# Shaping a minibinder against CzcR

The target is the bacterial transcriptional activator protein CzcR.

Target sequence: MRILVAEDNPVTATYLRTVLERKGWSVEIALDGARALELIERERFDAVLVDWILPRYDGIDVLRAVRQRHGEPPPYVAIVTVVDSIAAQQYCIACGANAFFVKPIQPDAVIASIEEYYRQFQQ

Starting minibinder: DLAAFRREFQPFLDFLDALEGEILRERDPRRRARLRAFFEAAMRVFIRSVRRFFRRQRRLRRRRRRQ

The two are predicted to dock like this:
């Protein structure tokens, strides 16, 4: 799997990359929304983990960019935030997110969510 | 264009209204403060997005006048 982590805290981003790479997945890090958008333009990611609040462009901007590019199966996108808000969850899902996580992120929960998503296409 | 603005931003404005309601109903002062901080961050994101929208509209008008 090819994973994009869009997270402006480099310690958090490195921690996530370490756990995901141990799983055997390839990880790219973007420290702001503009870099995330550049990477999405250059290549297809199987999963995108993106903070809602990012410098330059936000996580919803990134989600929309992923959804404007077609792929089969559609890429997994999770929005990450600091607060568990029902309104925020509903909005993210309406925008096309597959999941919503509240910080601090549990990497094992992220792995399980991505694997569950892609399991539906293996039939 | 007001119609284009509403199409792009009305869902986000509806989300902000829902978040404000969530804040007003929250009884825990610490969680309410976190929700308010998030609302303020979402407002900054909204303003940034609106600025980009108007810059895009200006560019589109210039391309059309070329014809």
């Amino acid at each position: 799997m090819r994973i994009l982590v869009a997270e402006d805290n480099p310690v958090t981003a490195t921690y996530l990359r370490t756990v995901l790479e141990r799983k055997g997945w390839s990880v790219e890090i973007a420290l702001d929304g503009a870099r995330a958008l550049e990477l999405i333009e250059r290549e297809r990611f199987d999963a995108v983990l993106v903070d809602w609040i990012l410098p330059r462009y936000d996580g919803i901007d990134v989600l929309r960019a992923v959804r404007q590019r077609h792929g089969e199966p559609p890429p997994y996108v999770a929005i990450v935030t600091v607060v568990d808000s029902i309104a925020a969850q509903q909005y993210c899902i309406a925008c096309g997110a597959n999941a919503f996580f509240v910080k601090p992120i549990q990497p094992d929960a992220v792995i399980a969510s991505i694997e569950e998503y892609y399991r539906q296409f293996q039939q | 264009d007001l119609a284009a603005f509403r199409r792009e931003f009305q869902p986000f404005l509806d989300f902000l209204d829902a978040l404000e309601g969530e804040i007003l109903r929250e009884r825990d002062p610490r969680r309410r403060a976190r929700l308010r901080a998030f609302f303020e961050a979402a407002m900054r994101v909204f303003i940034r997005s609106v600025r980009r929208f108007f810059r895009r509209q200006r560019r589109l008008r210039r391309r059309r006048r070329r014809q």

All structures here are predicted, and each outcome comes from scoring those modelled interfaces, not from measurement.

## The target's D84–A87 stretch and W52 surface

Problem: How does the starting binder respond to E22->D + R31->Q, one mutation in each of two helices?

Solution: The design scores far below the start and has no reliable docked pose. Binder E22 normally hydrogen-bonds to target S85 and the backbone of I86 and A87, while binder R31 bonds to the backbone of target D84. Aspartate keeps the charge but may fall short, and glutamine gives up both length and charge. The start remains the running best.

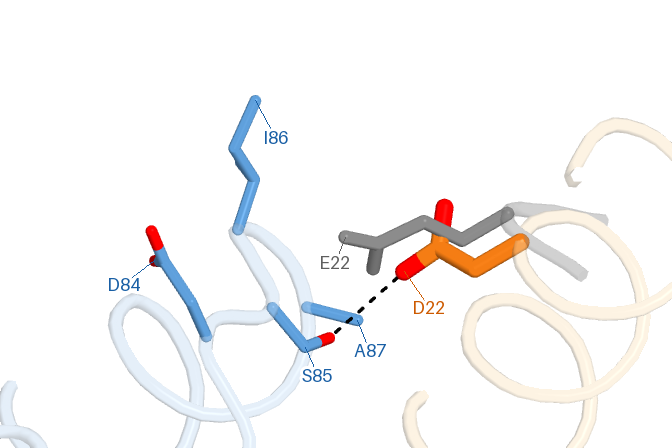
Binder E22->D beside target D84, S85, I86 and A87, with the old side chain gray, the new one orange and target residues blue. In every panel, a dashed line is a polar contact in that particular model; the description keeps to bonds found in a majority of the models.

Problem: What happens with A18->F + F38->I, which adds one aromatic ring and removes another?

Solution: It lands far below the running best, with its placement uncertain. Binder F38 ordinarily nestles among target W52, I53, V83 and A88, whereas A18 only grazes target A87. Isoleucine may underfill that hydrophobic patch, or the new ring may crowd the interface.

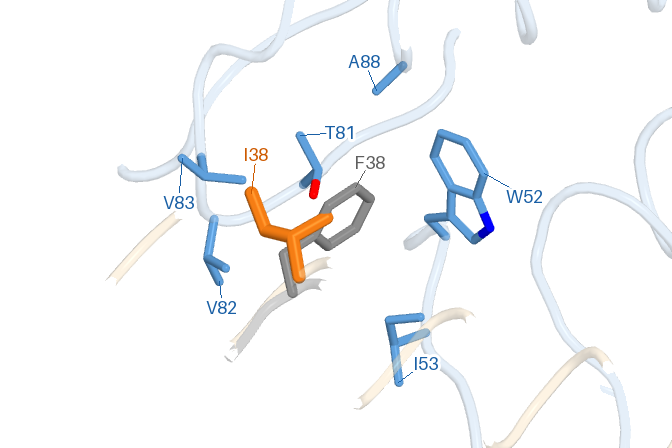
Binder F38->I, overlaid on the earlier pose, among target W52, I53, V83 and A88.

## Around target Y91, I53 and D58

Problem: Where does the nonpolar pair F12->M + V45->I score?

Solution: About level with the running best, so neither mutation is kept. Binder F12 rests against target Y91, which methionine only brushes. In helix 2, I45 retains valine's contact with target D58 and adds I53. The loss and gain may cancel, or both may matter little.

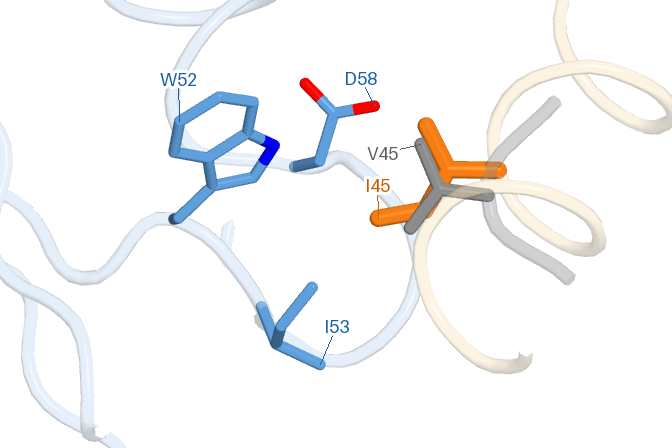
Binder V45->I near target W52, I53 and D58.

Problem: What about F15->L + A41->F, taking a ring from helix 1 and giving one to helix 2?

Solution: This scores below the running best. Binder L15 still meets target W52, A87 and Y91 but loses A88. F41 extends alanine's contact with target I53 to W52 and D58, and binder R48 gains a salt bridge to D58. However, binder E22 lets go of target I86, and F38 of target A88, suggesting that the added contacts cost the binder its fit elsewhere.

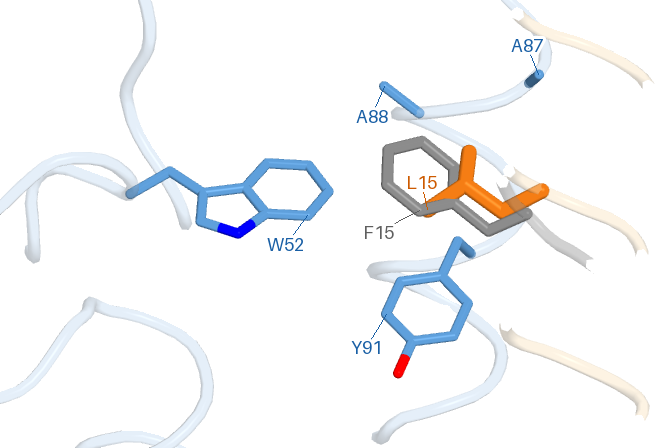
Binder F15->L with target W52, A87, A88 and Y91.

Problem: How does L13->P + V45->I fare?

Solution: It falls far below the running best. Binder I45 again adds target I53, and P11 now meets target Y91, while R48 leaves target Y57. Position 13 has no lasting target contact either way, but it lies within helix 1, where proline cannot donate a backbone hydrogen bond. Since V45->I is tolerated alongside F12->M, helix distortion is the likelier cause.

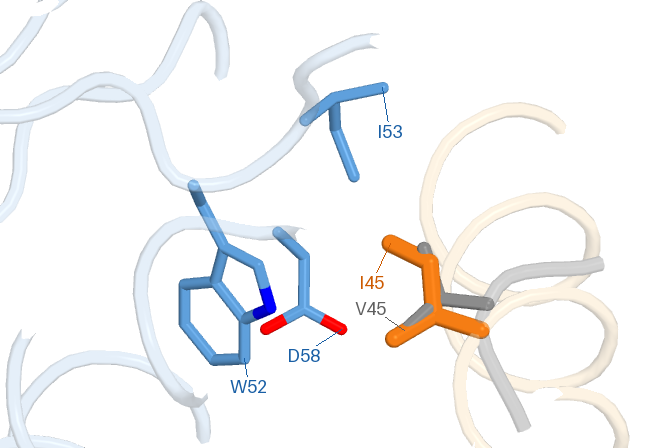
Binder V45->I alongside target W52, I53 and D58.

Problem: What follows from enlarging two side chains with A18->Y + V45->L?

Solution: A score far below the running best, and no dependable pose. Originally, binder A18 skims target A87 and V45 lies against target D58. Both designs with a ring at 18 lose their pose, hinting at limited room there, though neither isolates that mutation.

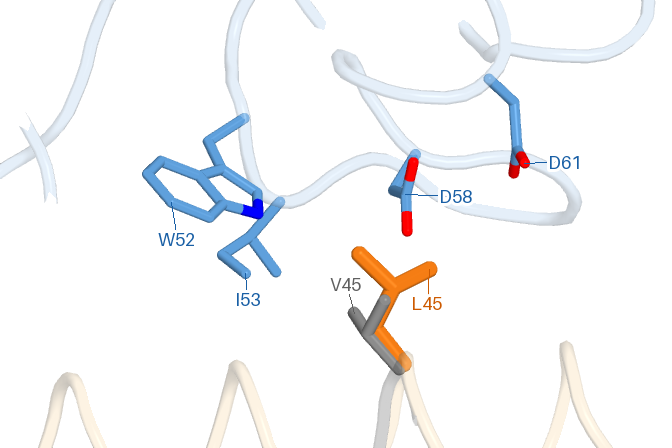
Binder V45->L, overlaid on the earlier pose, near target W52, I53, D58 and D61.

Problem: And if the pair is V45->L + R52->N?

Solution: The design comes in below the running best. Binder L45 reaches target I53 as well as D58. Farther along helix 2, asparagine gives up R52's salt bridge to target D61 and its packing against Y57, which binder R48 also loses. Arginine's length and charge probably suit this acidic, aromatic patch.

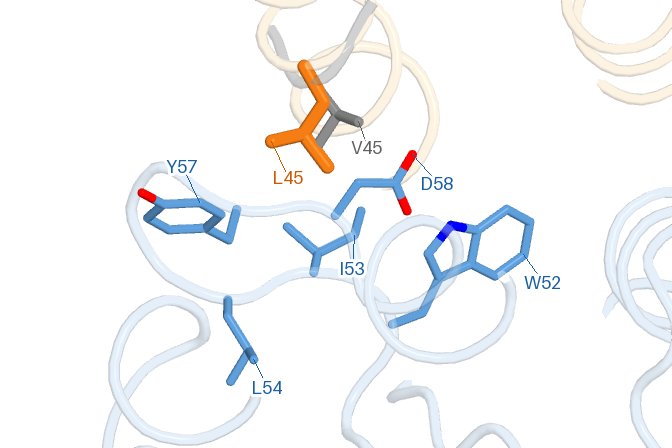
Binder V45->L with target W52, I53, L54, Y57 and D58.

## The target loops at S85 and R56

Problem: What does replacing two charged residues through E22->L + R48->Y do?

Solution: It puts the design far below the running best, without a settled pose. Leucine cannot make binder E22's side-chain hydrogen bonds. Binder R48 normally bonds to the backbone of target L54 and R56 and lies along R56 and Y57, an arrangement that a rigid tyrosine is unlikely to copy.

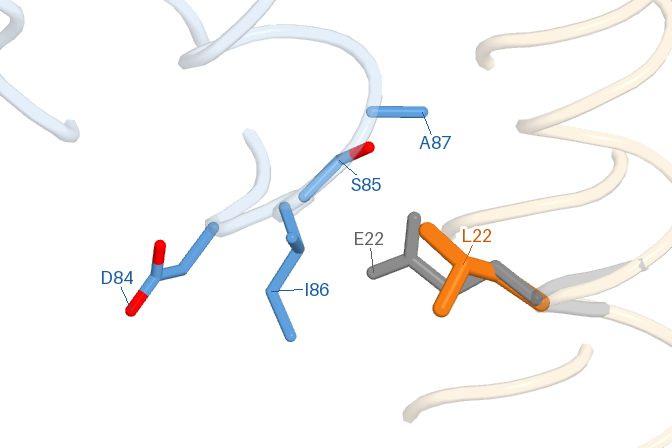
Binder E22->L, overlaid on the earlier pose, beside target D84, S85, I86 and A87.

Problem: How does L19->F + F38->Y compare?

Solution: It scores far below the running best, and its docking is uncertain. Binder L19 lightly touches target S85 and A87, where a ring might not fit. Tyrosine at 38 would bring a hydroxyl toward the largely nonpolar surface of target W52, I53, V83 and A88. Either could be responsible.

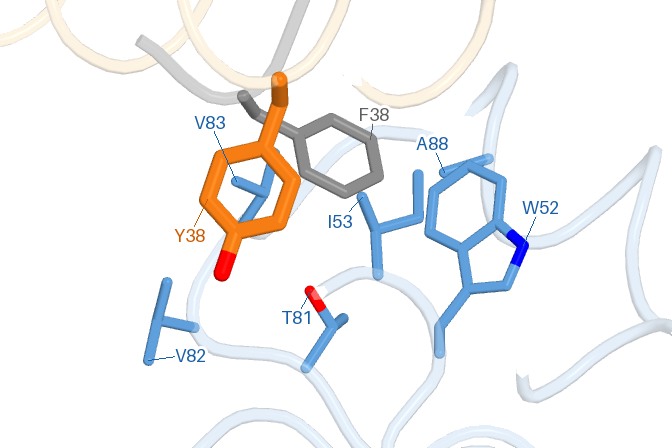
Binder F38->Y among target W52, I53, V83 and A88.

Problem: What comes of E22->W + R48->Q?

Solution: The score drops far below the running best, with no trustworthy pose. Binder E22 sits where the target helix begins at I86, and exposed backbone NH groups at such sites generally welcome a carboxylate. Tryptophan offers none, while glutamine at 48 may be too short to reach the backbone of target L54 and R56.

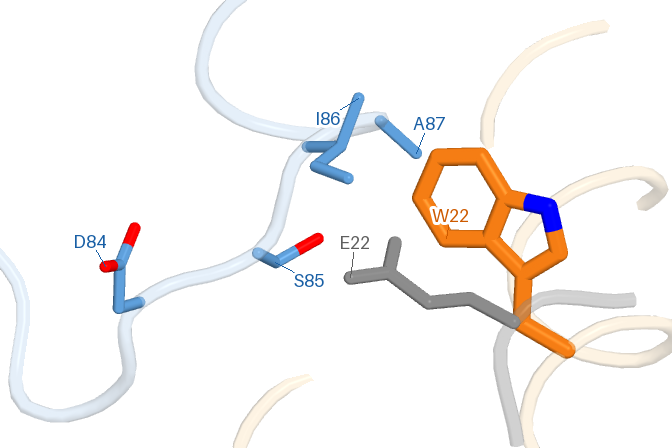
Binder E22->W, overlaid on the earlier pose, near target D84, S85, I86 and A87.

## Target D58, R64 and D84

Problem: Where does D1->S + V45->L land?

Solution: Above the running best, and both mutations carry forward. Binder L45 keeps target D58 and adds hydrophobic packing against I53, while the terminal residue makes no stable target contact in either form. Leucine is a plausible contributor, which would implicate its partner mutations in the earlier losses, but removing D1's charge may also matter.

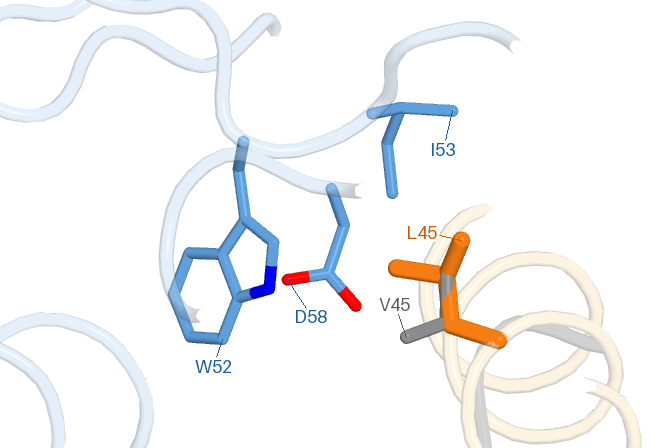
Binder V45->L beside target W52, I53 and D58.

Problem: What is the effect of adding opposite charges with F9->E + S49->R?

Solution: This design scores above the running best and replaces it. Binder F9 has no persistent target contact, but E9 forms a salt bridge with target R64, as neighboring E8 now does. R49 turns serine's faint touch on target D58 into a salt bridge, and binder L45 gains target W52. The charge pairing seems to outweigh R49's closeness to the positive target R64.

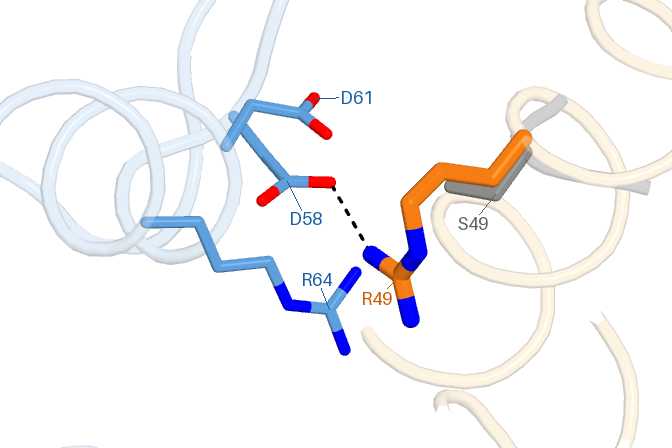
Binder S49->R with target D58, D61 and R64.

Problem: How does this binder take E22->Y + R31->E?

Solution: It scores far below the running best and cannot be placed reliably. Tyrosine removes the carboxylate that bonds to target S85, I86 and A87. Glutamate at 31 cannot donate arginine's hydrogen bond to the target D84 backbone, and may repel that residue's side chain.

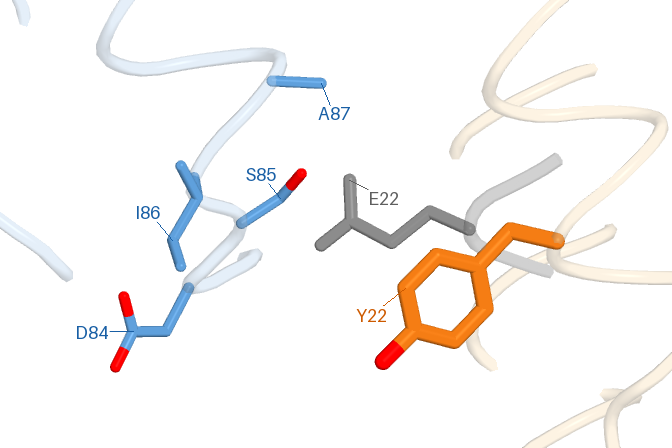
Binder E22->Y near target D84, S85, I86 and A87.

Problem: What should we expect from E8->K + A42->M?

Solution: It scores above the running best, so both mutations stay. Binder M42 packs against target W52 and I53, where alanine makes no regular contact. Binder R49 adds a salt bridge to target D61, though L45 loses W52. K8 still touches target R64 but trades a salt bridge for like charges, so the new packing and D61 pairing more readily explain the gain.

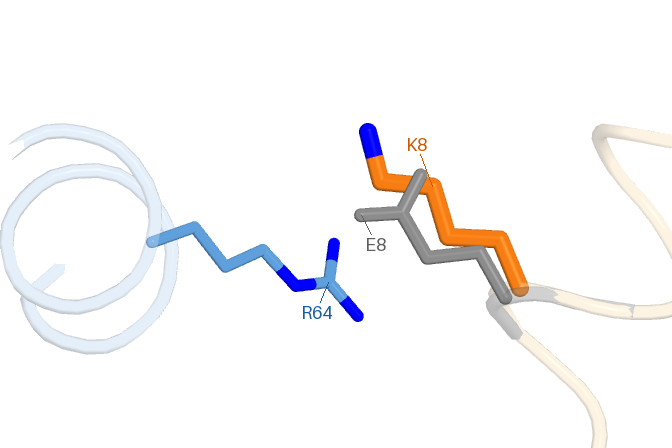
Binder E8->K beside target R64.

## The target surface from I53 to A87

Problem: How much does E20->A + L45->I change things?

Solution: The design scores far below the running best. Binder position 20 has no sustained target contact before or after, and I45 touches target I53 and D58 just as leucine does. The contacts do not explain this loss.

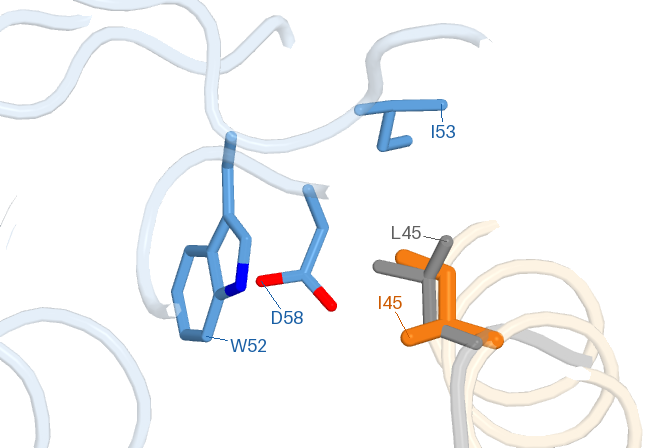
Binder L45->I with target W52, I53 and D58.

Problem: What results from F15->W + E22->A, both in helix 1?

Solution: A score far below the running best. Binder W15 keeps phenylalanine's target partners, but A22 loses all of glutamate's. Binder R31, L35 and F38 also part from target D84, V83 and A88, respectively. Losing the E22 anchor probably loosens this end, although the larger ring may contribute.

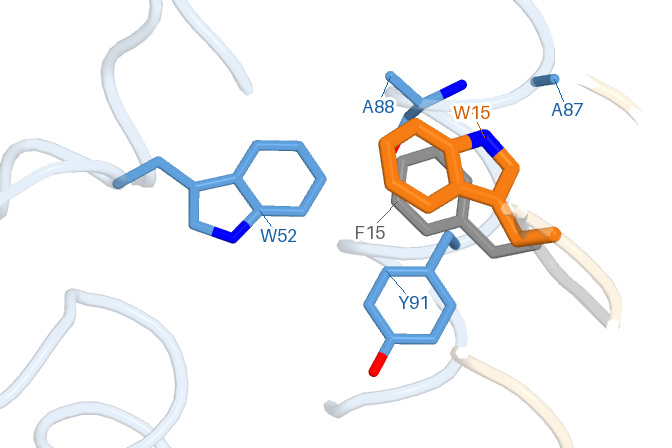
Binder F15->W among target W52, A87, A88 and Y91.

## The whole interface

The overall best design carries D1->S + E8->K + F9->E + A42->M + V45->L + S49->R. It scores far above the start and has a confidently predicted interface.

Final sequence: SLAAFRRKEQPFLDFLDALEGEILRERDPRRRARLRAFFEAMMRLFIRRVRRFFRRQRRLRRRRRRQ

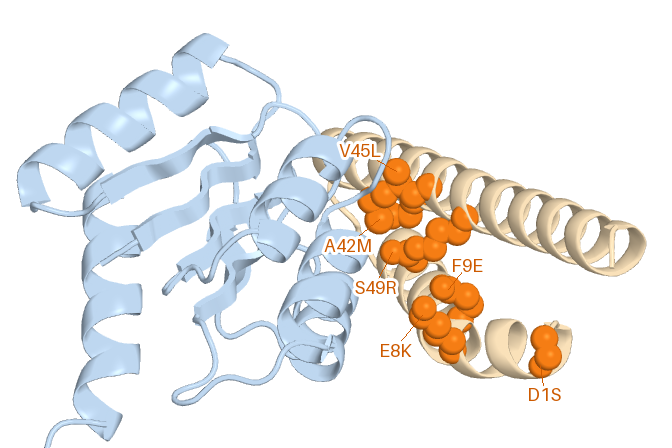
The final complex, with the target pale blue, the binder pale orange and side chains that differ from the start as orange spheres.

The predictions favor a hydrophobic center flanked by polar anchors. Binder F12, F15, L35 and F38 cover target W52, V83, A87, A88 and Y91, with the longer nonpolar M42 and L45 reaching target I53. On one flank, they favor glutamate at binder 22 for target S85–A87 and arginine at 31 for target D84. On the other, they favor arginines at binder 48, 49 and 52 for the target's L54 and R56 backbone and acidic D58 and D61, plus glutamate at 9 for target R64.

They disfavor replacing binder E22, as every such design scores far below its running best. Rings at binder 18, 19 or 41, substitutions of F15, F38 or the anchoring arginines, proline at 13, and E20->A + L45->I also accompany losses. Because the mutations come in pairs, each single-position preference remains an inference.